User: How can a nanobody grip a site made largely of beta strands, where backbone groups need hydrogen-bond partners and nonpolar side chains lie among charged ones? The target is a PAAR repeat-containing protein from Burkholderia.

Target sequence: MSSAFIREGDTTSHGGRVLACTSTNIVFGKPLALEGDMVSCPKCGGVYPIVGVRVRSMTFGGRAVATDGDKTACGATLIASQGMATVEPTSGAGGSVGAGKSVVSQTIARACP

Starting nanobody: EVQLVESGGGLVQPGRSLTLSCAASGFISDIEAMGWYRQAPGKQRELVALISRRIPDYADSVKGRFTISRDNAKNSIYLQMNSLRPEDTALYYCAKHFVTISDDIILAIVYWGQGTQVTVSS

Predicted structure:
């Protein structure tokens, strides 16, 4: 079935929000979210990229669109705030391209002077 | 290289206000967000507020009392803290988050400042 696009400002199951999206594609006045876009998570105490994207057939700049039910790196579920603009998931996981991108997290602490 | 310098901490009485500042250098123009975290003695570091372009987000414990803002000309963010309570006592850290994406990897990076102490006490 079709999946609703996630947009800038949409919420998560952990009470977070999709932060500013880099996409130029506008859905009902808000940029749509893509794989890698940052999501705040007050429950987990940080910022986590969108990683668990299910629909990989529609991409912009090599990044798949995020849809309702997709996951962030902390395991939060994205919740679409609109149901009219959707994309249909493609079948055929065994036909061509394998898994999505791996997530690497890096913390850089600077020593104070 | 990104450096973050916090300022504005101090000792204040309950119910008063304080403004924290964080100046950033070495600007990175990829996917990014800046914000404030805090850590009280014996507790885990917690997210306080974030801002990405114009979109703020707040921890529930500070909603309605704290306001994050950004001044692009000074490459700085601010945390206006009103109606301060003893439980707001903590070391406050500025942080900058960004993500770099390649064909195989999503790299999520966080830069941390040194922290500025806020103490709310009679």
């Amino acid at each position: 079935m079709s999946s609703a696009f996630i947009r800038e400002g949409d919420t998560t199951s952990h009470g977070g929000r999709v932060l500013a999206c880099t996409s130029t594609n506008i859905v009902f006045g808000k940029p749509l979210a893509l794989e890698g876009d940052m999501v705040s998570c007050p429950k987990c105490g940080g910022v986590y990229p969108i990683v668990g994207v299910r629909v990989r057939s529609m991409t912009f700049g090599g990044r798949a669109v995020a849809t309702d039910g997709d996951k962030t790196a902390c395991g939060a579920t994205l919740i679409a705030s609109q149901g009219m603009a959707t994309v249909e998931p493609t079948s055929g996981a065994g036909g061509s391209v394998g898994a999505g991108k791996s997530v690497v997290s890096q913390t850089i602490a600077r020593a104070c002077p | 290289e990104v450096q973050l310098v916090e300022s504005g901490g101090g000792l204040v009485q309950p119910g008063r206000s304080l403004t924290l500042s964080c100046a950033a250098s070495g600007f990175i123009s990829d996917i990014e967000a800046m914000g404030w975290y805090r850590q009280a003695p014996g507790k885990q570091r917690e997210l306080v507020a974030l801002i990405s372009r114009r979109i703020p987000d707040y921890a529930d414990s500070v909603k309605g009392r704290f306001t994050i803002s950004r001044d692009n000309a000074k490459n700085s963010i601010y945390l206006q803290m009103n109606s301060l309570r003893p439980e707001d006592t903590a070391l406050y850290y500025c942080a900058k988050h960004f993500v770099t994406i390649s064909d195989d990897i999503i790299l999520a990076i966080v830069y941390w400042g040194q922290g500025t102490q806020v103490t709310v006490s009679s």

Expert: It has to match both polarity and shape. All structures and outcomes here are computed from models of the interface, not measured. Numbering runs sequentially along each chain, without an antibody scheme. Each step mutates the parent, meaning the best binder so far.

User: Do Ile55 to Val and Val110 to Thr tighten or loosen the modelled complex?

Expert: Neither; it is about unchanged, and the parent stays. In CDR2, valine touches target Glu8 as isoleucine does. In CDR3, threonine keeps the backbone hydrogen bonds to target Gln106 and Ile108. Binder Arg53 loses its salt bridge to target Glu8 at no evident net cost.

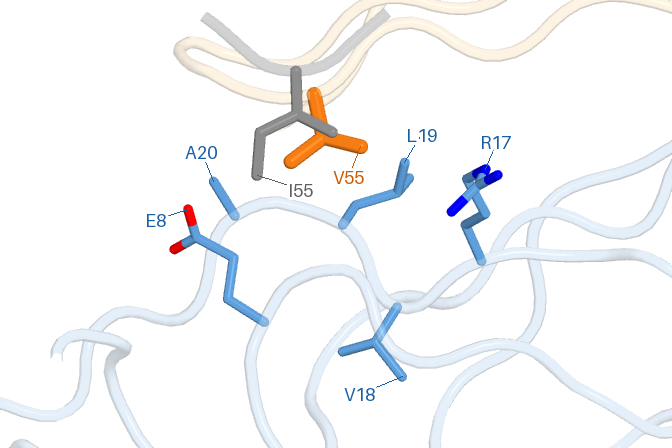
Ile55 to Val, with the old side chain gray, the new one orange, and target residues including Glu8 and Leu19 blue. Only one of the repeated predictions is pictured each time, with dashes for its possible hydrogen bonds; the text follows the consensus of the predictions, so the two can differ.

User: Predict how Ile55 to Val with His97 to Glu affects complex formation.

Expert: It is predicted to be strongly disfavoured. The parent's His97, in CDR3, rests against target Val47, but the variant cannot be placed reliably. Since Val55 is tolerated in the previous step, the likelier cause is a negative charge beside that nonpolar side chain.

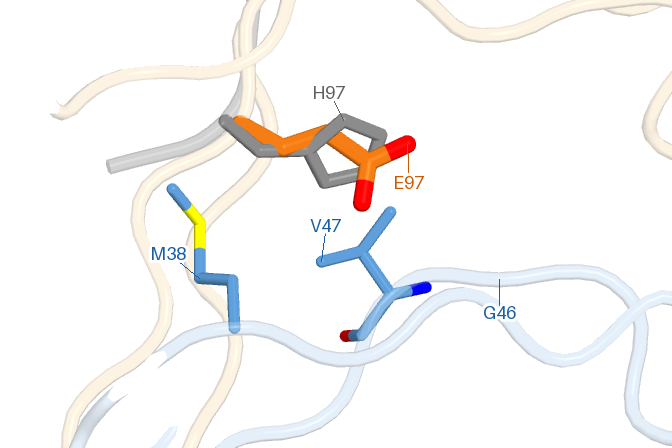
His97 to Glu, overlaid on the parent's pose near target Met38 and Val47.

User: Which way do Glu32 to Ile and Val99 to Tyr shift affinity?

Expert: Downward; predicted affinity drops sharply. In the parent, Glu32 in CDR1 grazes target Met38, while Val99 in CDR3 sits against it. No dependable binding mode emerges for the variant. Tyrosine may be too bulky there, though either mutation could be responsible.

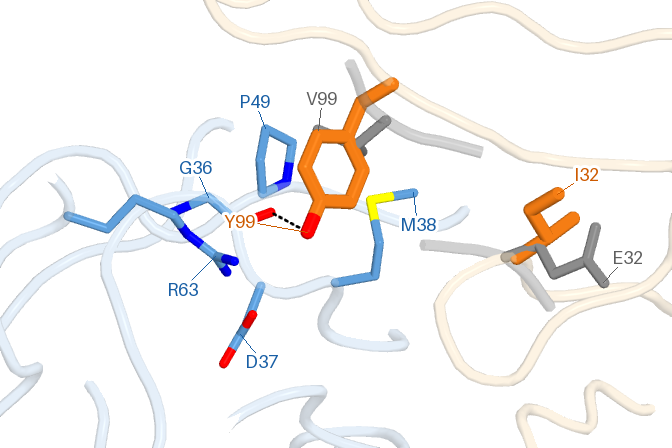
Val99 to Tyr and Glu32 to Ile, with target Gly36, Met38 and Pro49.

User: Tell me whether Ile55 to Phe with Ile106 to Ala affects binding.

Expert: It seems to: predicted binding weakens greatly, and the pose becomes uncertain. The parent's Ile106, in CDR3, nestles among target Glu35, Gly36, Pro49, Lys101 and Val103. Alanine probably leaves that space underfilled, although phenylalanine near target Glu8 may also hurt.

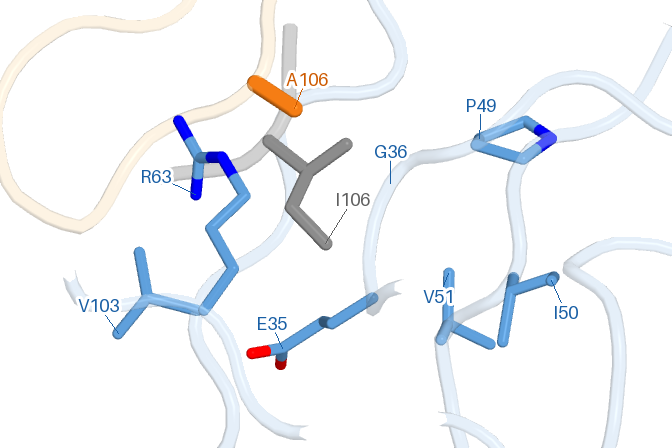
Ile106 to Ala among target Glu35, Gly36, Pro49 and Val103.

User: True or false: Ile101 to Val with Ala108 to Thr would boost affinity.

Expert: True, predicted affinity goes up, and both CDR3 mutations enter the parent. Val101 keeps contact with target Arg63 and Lys101 but leaves Gly36. Thr108 retains alanine's packing against target Pro49 and its backbone bonds to Val104 and Gln106, adding a hydrogen bond to target Ser105. Neither mutation can be credited alone.

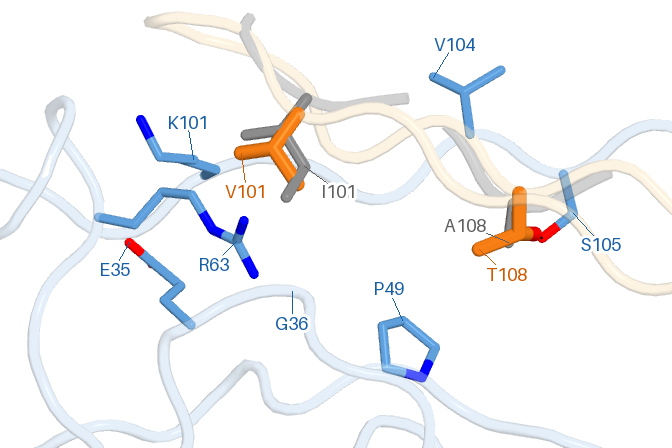
Ala108 to Thr and Ile101 to Val, with target Pro49, Arg63, Lys101 and Ser105.

User: Do Asp104 to Gly and Val110 to Thr make the complex tighter or looser?

Expert: Looser, in the model. Binder position 104 loses its backbone bond to target Ser102, position 110 loses those to target Gln106 and Ile108, and binder Val101 loses its packing. Thr110 keeps its bonds in the first step, so glycine's flexibility may be unsettling CDR3.

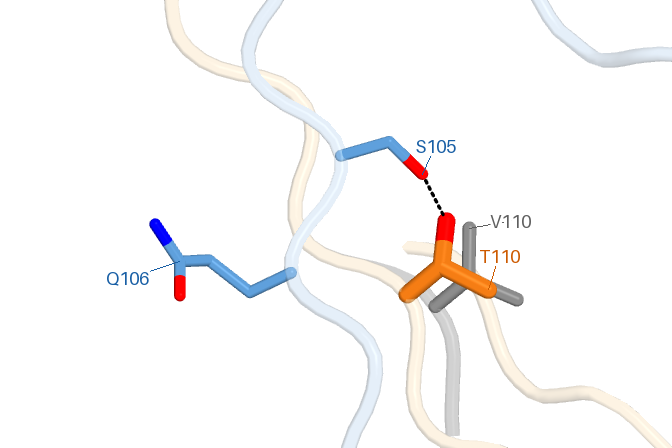
Val110 to Thr beside target Ser105 and Gln106.

User: What do Ala59 to Phe and Val110 to Tyr do to complex formation?

Expert: It is predicted to be heavily disfavoured. Phe59 in CDR2 leans on target Pro42, which alanine only brushes. Tyr110 reaches target Thr107 and the Val47 backbone but loses the backbone bond to Ile108. Binder Ala33, Asp103 and Ile105 also lose contacts, suggesting that accommodating the rings disturbs the wider fit.

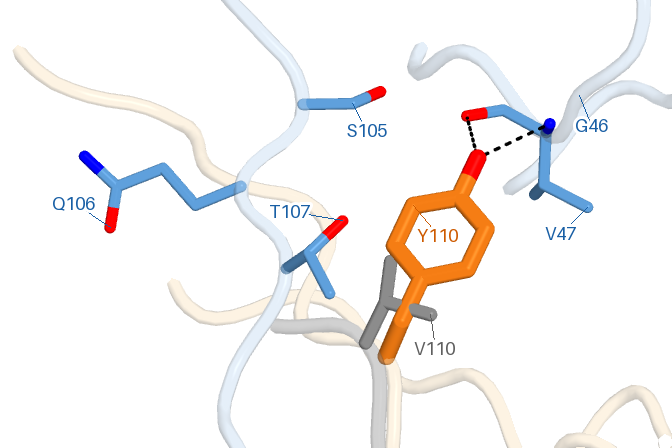
Val110 to Tyr near target Val47, Gln106 and Thr107.

User: Predict the direction affinity takes with Val101 to Leu and Ile106 to Leu.

Expert: Steeply downward, by prediction. Leu101 loses target Arg63, and Leu106 loses target Pro49 and Val103 while keeping its backbone bonds. A new salt bridge from binder Asp104 to target Lys101 does not compensate. Leucine is also nonpolar, so its different branching probably matters at one or both positions.

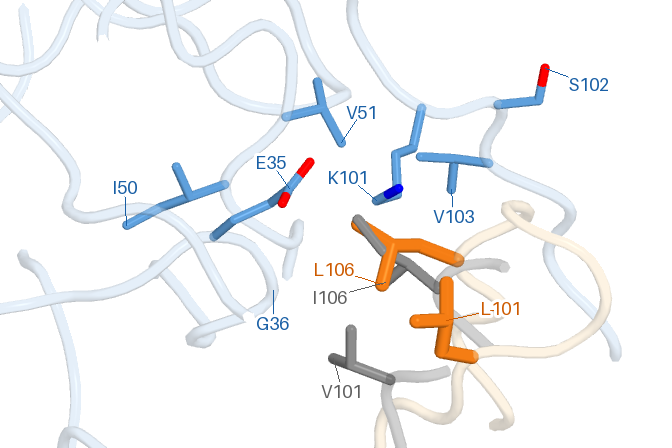
Ile106 to Leu and Val101 to Leu, with target Gly36, Lys101 and Val103.

User: Does Asp57 to Phe with Ile105 to Ser affect binding?

Expert: Apparently so: modelled binding is far weaker, with no trustworthy pose. The parent's Asp57, in CDR2, hydrogen-bonds to target Ser40 and touches Pro42, while its Ile105 covers target Val104. Phenylalanine cannot make that bond and serine offers little nonpolar surface, so both may contribute.

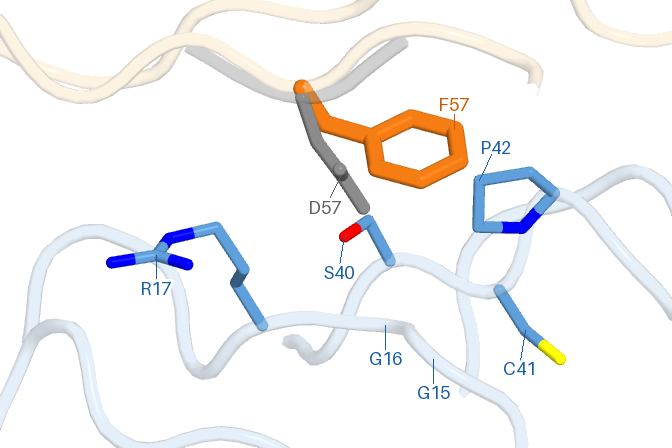
Asp57 to Phe, overlaid on the parent's pose near target Arg17, Ser40 and Pro42.

User: True or false: Glu32 to Asp with Tyr111 to His would raise affinity.

Expert: False; predicted affinity goes down. Asp32 gives up a marginal contact with target Met38, and His111 in CDR3 lacks tyrosine's packing against target Ile108. Binder Ser102 and Asp103 also lose hydrogen bonds to target Lys101. The larger ring may help seat CDR3, but its effect is not isolated.

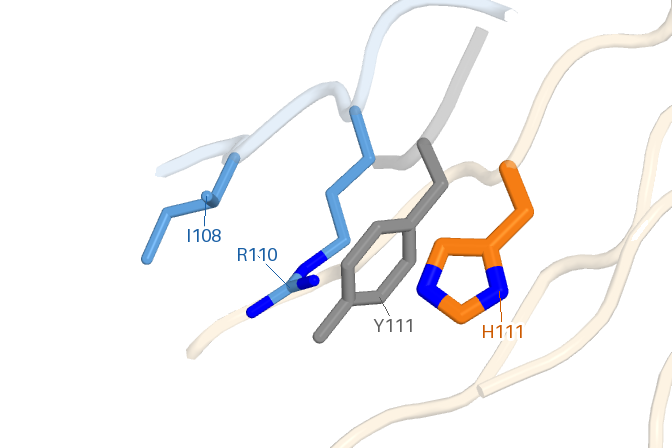
Tyr111 to His beside target Ile108 and Arg110.

User: In the model, do Ala33 to Pro and Ile55 to Val tighten or loosen the complex?

Expert: Neither appreciably, so the parent stays. Pro33 in CDR1 keeps target Met38 and adds Leu19, while Val55 adds target Gly9 and Arg17. Binder Arg53, however, lets go of target Glu8, Ala20 and Cys21. The gains and losses may cancel.

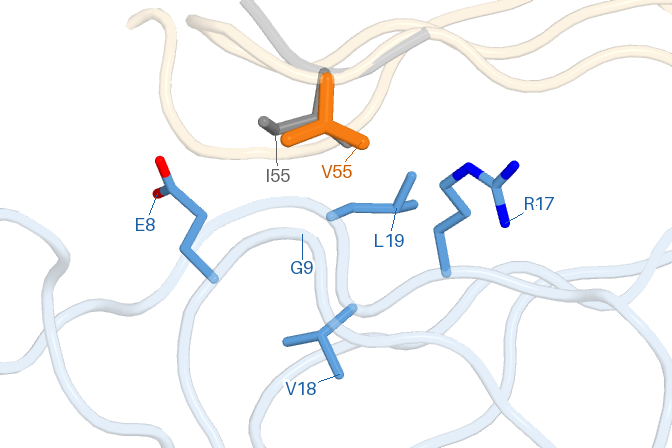
Ile55 to Val with target Glu8, Gly9, Arg17 and Leu19.

User: Predict the effect of Asp57 to Leu and His97 to Leu on complex formation.

Expert: It is predicted to be strongly disfavoured, and the binder finds no convincing placement. Leucine approximates aspartate's size but cannot hydrogen-bond to target Ser40 through its side chain. It may also fit target Val47 less well than the flat histidine ring does.

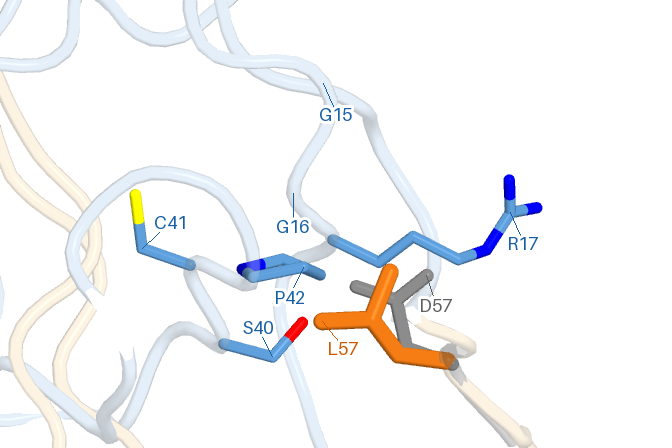
Asp57 to Leu, superimposed on the parent's pose by target Ser40 and Pro42.

User: Where does affinity move with Pro56 to Thr and Val110 to Thr?

Expert: Upward; affinity is expected to rise, and both mutations are carried forward. Their own contacts do not explain it: position 56 still skims target Arg17, and 110 keeps the same backbone bonds. CDR2 seems to resettle. Binder Leu50 gains target Leu19, binder Ser52 switches its hydrogen bond from target Ala20 to Leu19, and binder Arg54 forms a salt bridge with target Glu8, while binder Arg53 loses contacts.

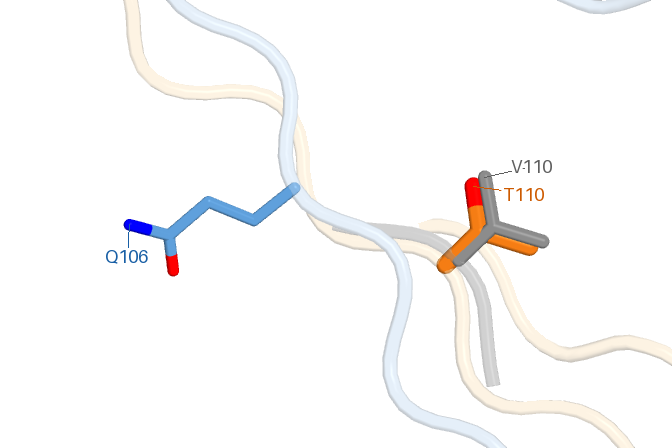
Val110 to Thr beside target Gln106.

User: Tell me whether Asp57 to Tyr with Val101 to Leu changes binding.

Expert: It seems to: predicted binding is much weaker, without a reliable pose. The parent's Asp57 fits among target Arg17, Ser40 and Pro42, where tyrosine may be too large. Leu101 also appears in an earlier unfavourable pair, so the cause stays ambiguous.

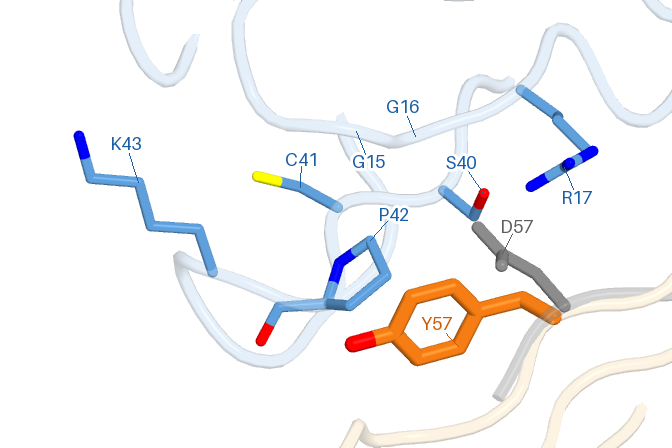
Asp57 to Tyr, overlaid on the parent's pose near target Arg17, Ser40 and Pro42.

User: True or false: Leu50 to Arg with Ile105 to Arg would increase affinity.

Expert: False; computed affinity falls a long way, and the binder's placement is uncertain. Leu50 in CDR2 ordinarily lies against target Leu19, Ser40 and Val47, and binder Ile105 against target Val104. Long, charged side chains probably suit these mostly nonpolar patches poorly.

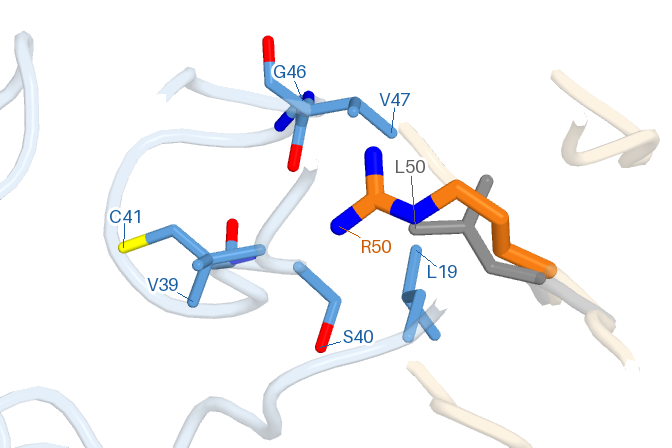
Leu50 to Arg, set on the parent's pose among target Leu19, Ser40 and Val47.

User: Do Ile31 to Tyr and Ile105 to Tyr tighten or loosen the complex?

Expert: Neither; the modelled complex is about as stable, and the parent stays. Tyr31 in CDR1 keeps target Thr22 and adds Cys21, while Tyr105 keeps target Val104 and adds Ser102. Both positions seem to have room for a ring, with no clear benefit.

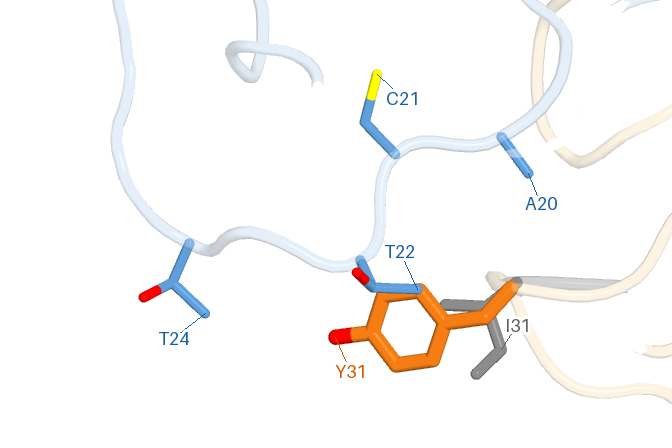
Ile31 to Tyr near target Cys21 and Thr22.

User: How does complex formation fare with Asp57 to Glu and Thr108 to Ser?

Expert: It is predicted to be disfavoured. Glu57 keeps the charge but loses the hydrogen bond to target Ser40 and only brushes its neighbours, suggesting that length matters. Ser108 retains its backbone bonds and contact with target Pro49, but loses the bond to target Ser105.

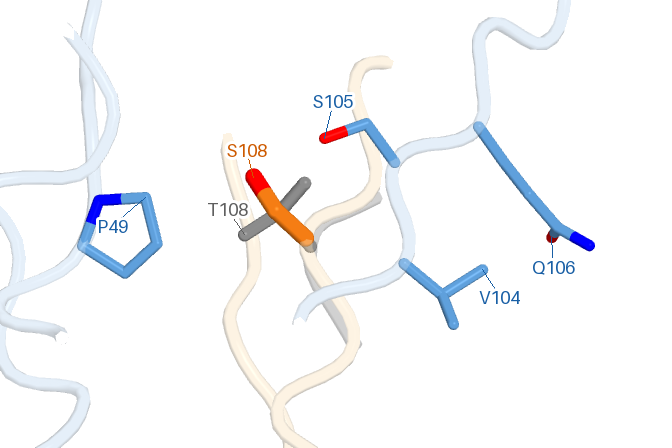
Thr108 to Ser with target Pro49, Val104, Ser105 and Gln106.

User: In which direction do Ile55 to Val and Thr108 to Pro shift affinity?

Expert: Neither; predicted affinity is about level, so the parent stays. Val55 loses only target Gly9. Pro108, which has no backbone NH, touches target Val104 but gives up Pro49 and threonine's hydrogen bonds. The contacts do not explain this tolerance, which cautions against treating those bonds as essential.

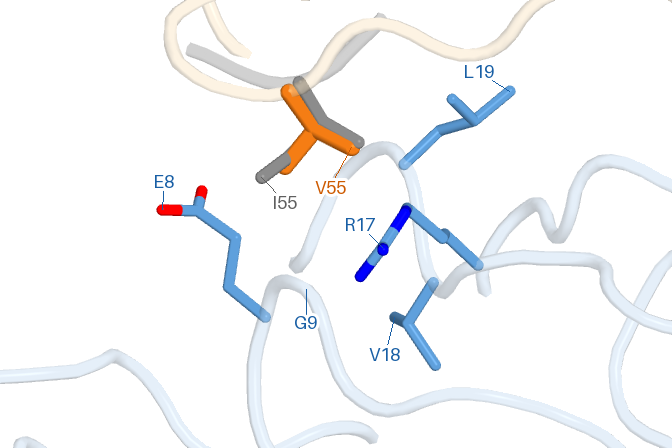
Ile55 to Val near target Glu8, Arg17 and Leu19.

User: Which design is best overall?

Expert: The one carrying Pro56 to Thr, Ile101 to Val, Ala108 to Thr and Val110 to Thr, which is predicted to bind far better than the starting nanobody.

Final sequence: EVQLVESGGGLVQPGRSLTLSCAASGFISDIEAMGWYRQAPGKQRELVALISRRITDYADSVKGRFTISRDNAKNSIYLQMNSLRPEDTALYYCAKHFVTVSDDIILTITYWGQGTQVTVSS

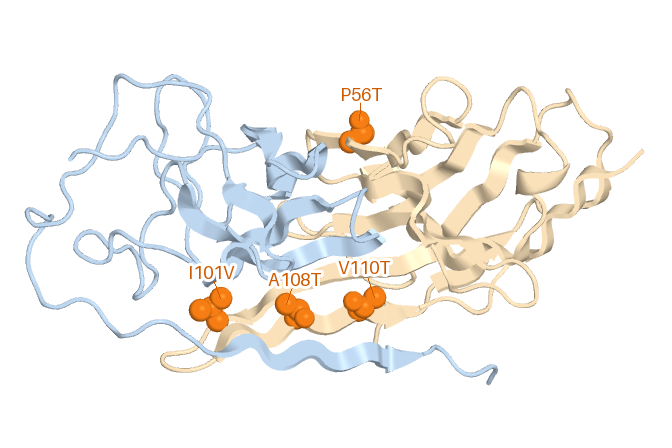
The final complex, with the target pale blue, the binder pale orange and the mutated side chains as orange spheres.

User: What does this target want from a binder?

Expert: The predictions favour a CDR3 that pairs backbone to backbone with the target strand from Ser102 to Ile108. Along it, they favour beta-branched binder residues: Val101, Thr108, Thr110 and the closely packed Ile106, although proline is tolerated at 108. Binder Ile105 or Tyr105 covers target Val104, and binder Tyr111 covers target Ile108.

Beside that strand, they favour the binder's short, polar Asp57 at target Ser40, its nonpolar Leu50 and its His97 ring against target Val47, and its compact Val99 on target Met38. Binder positions 31, 33 and 55 allow some variation.

Because the mutations come in pairs, the warnings are inferences. The predictions argue against replacing binder Asp57, putting charge at 50, 97 or 105, adding large rings at 59, 99 or 110, introducing glycine at 104, and shrinking or rebranching Ile106.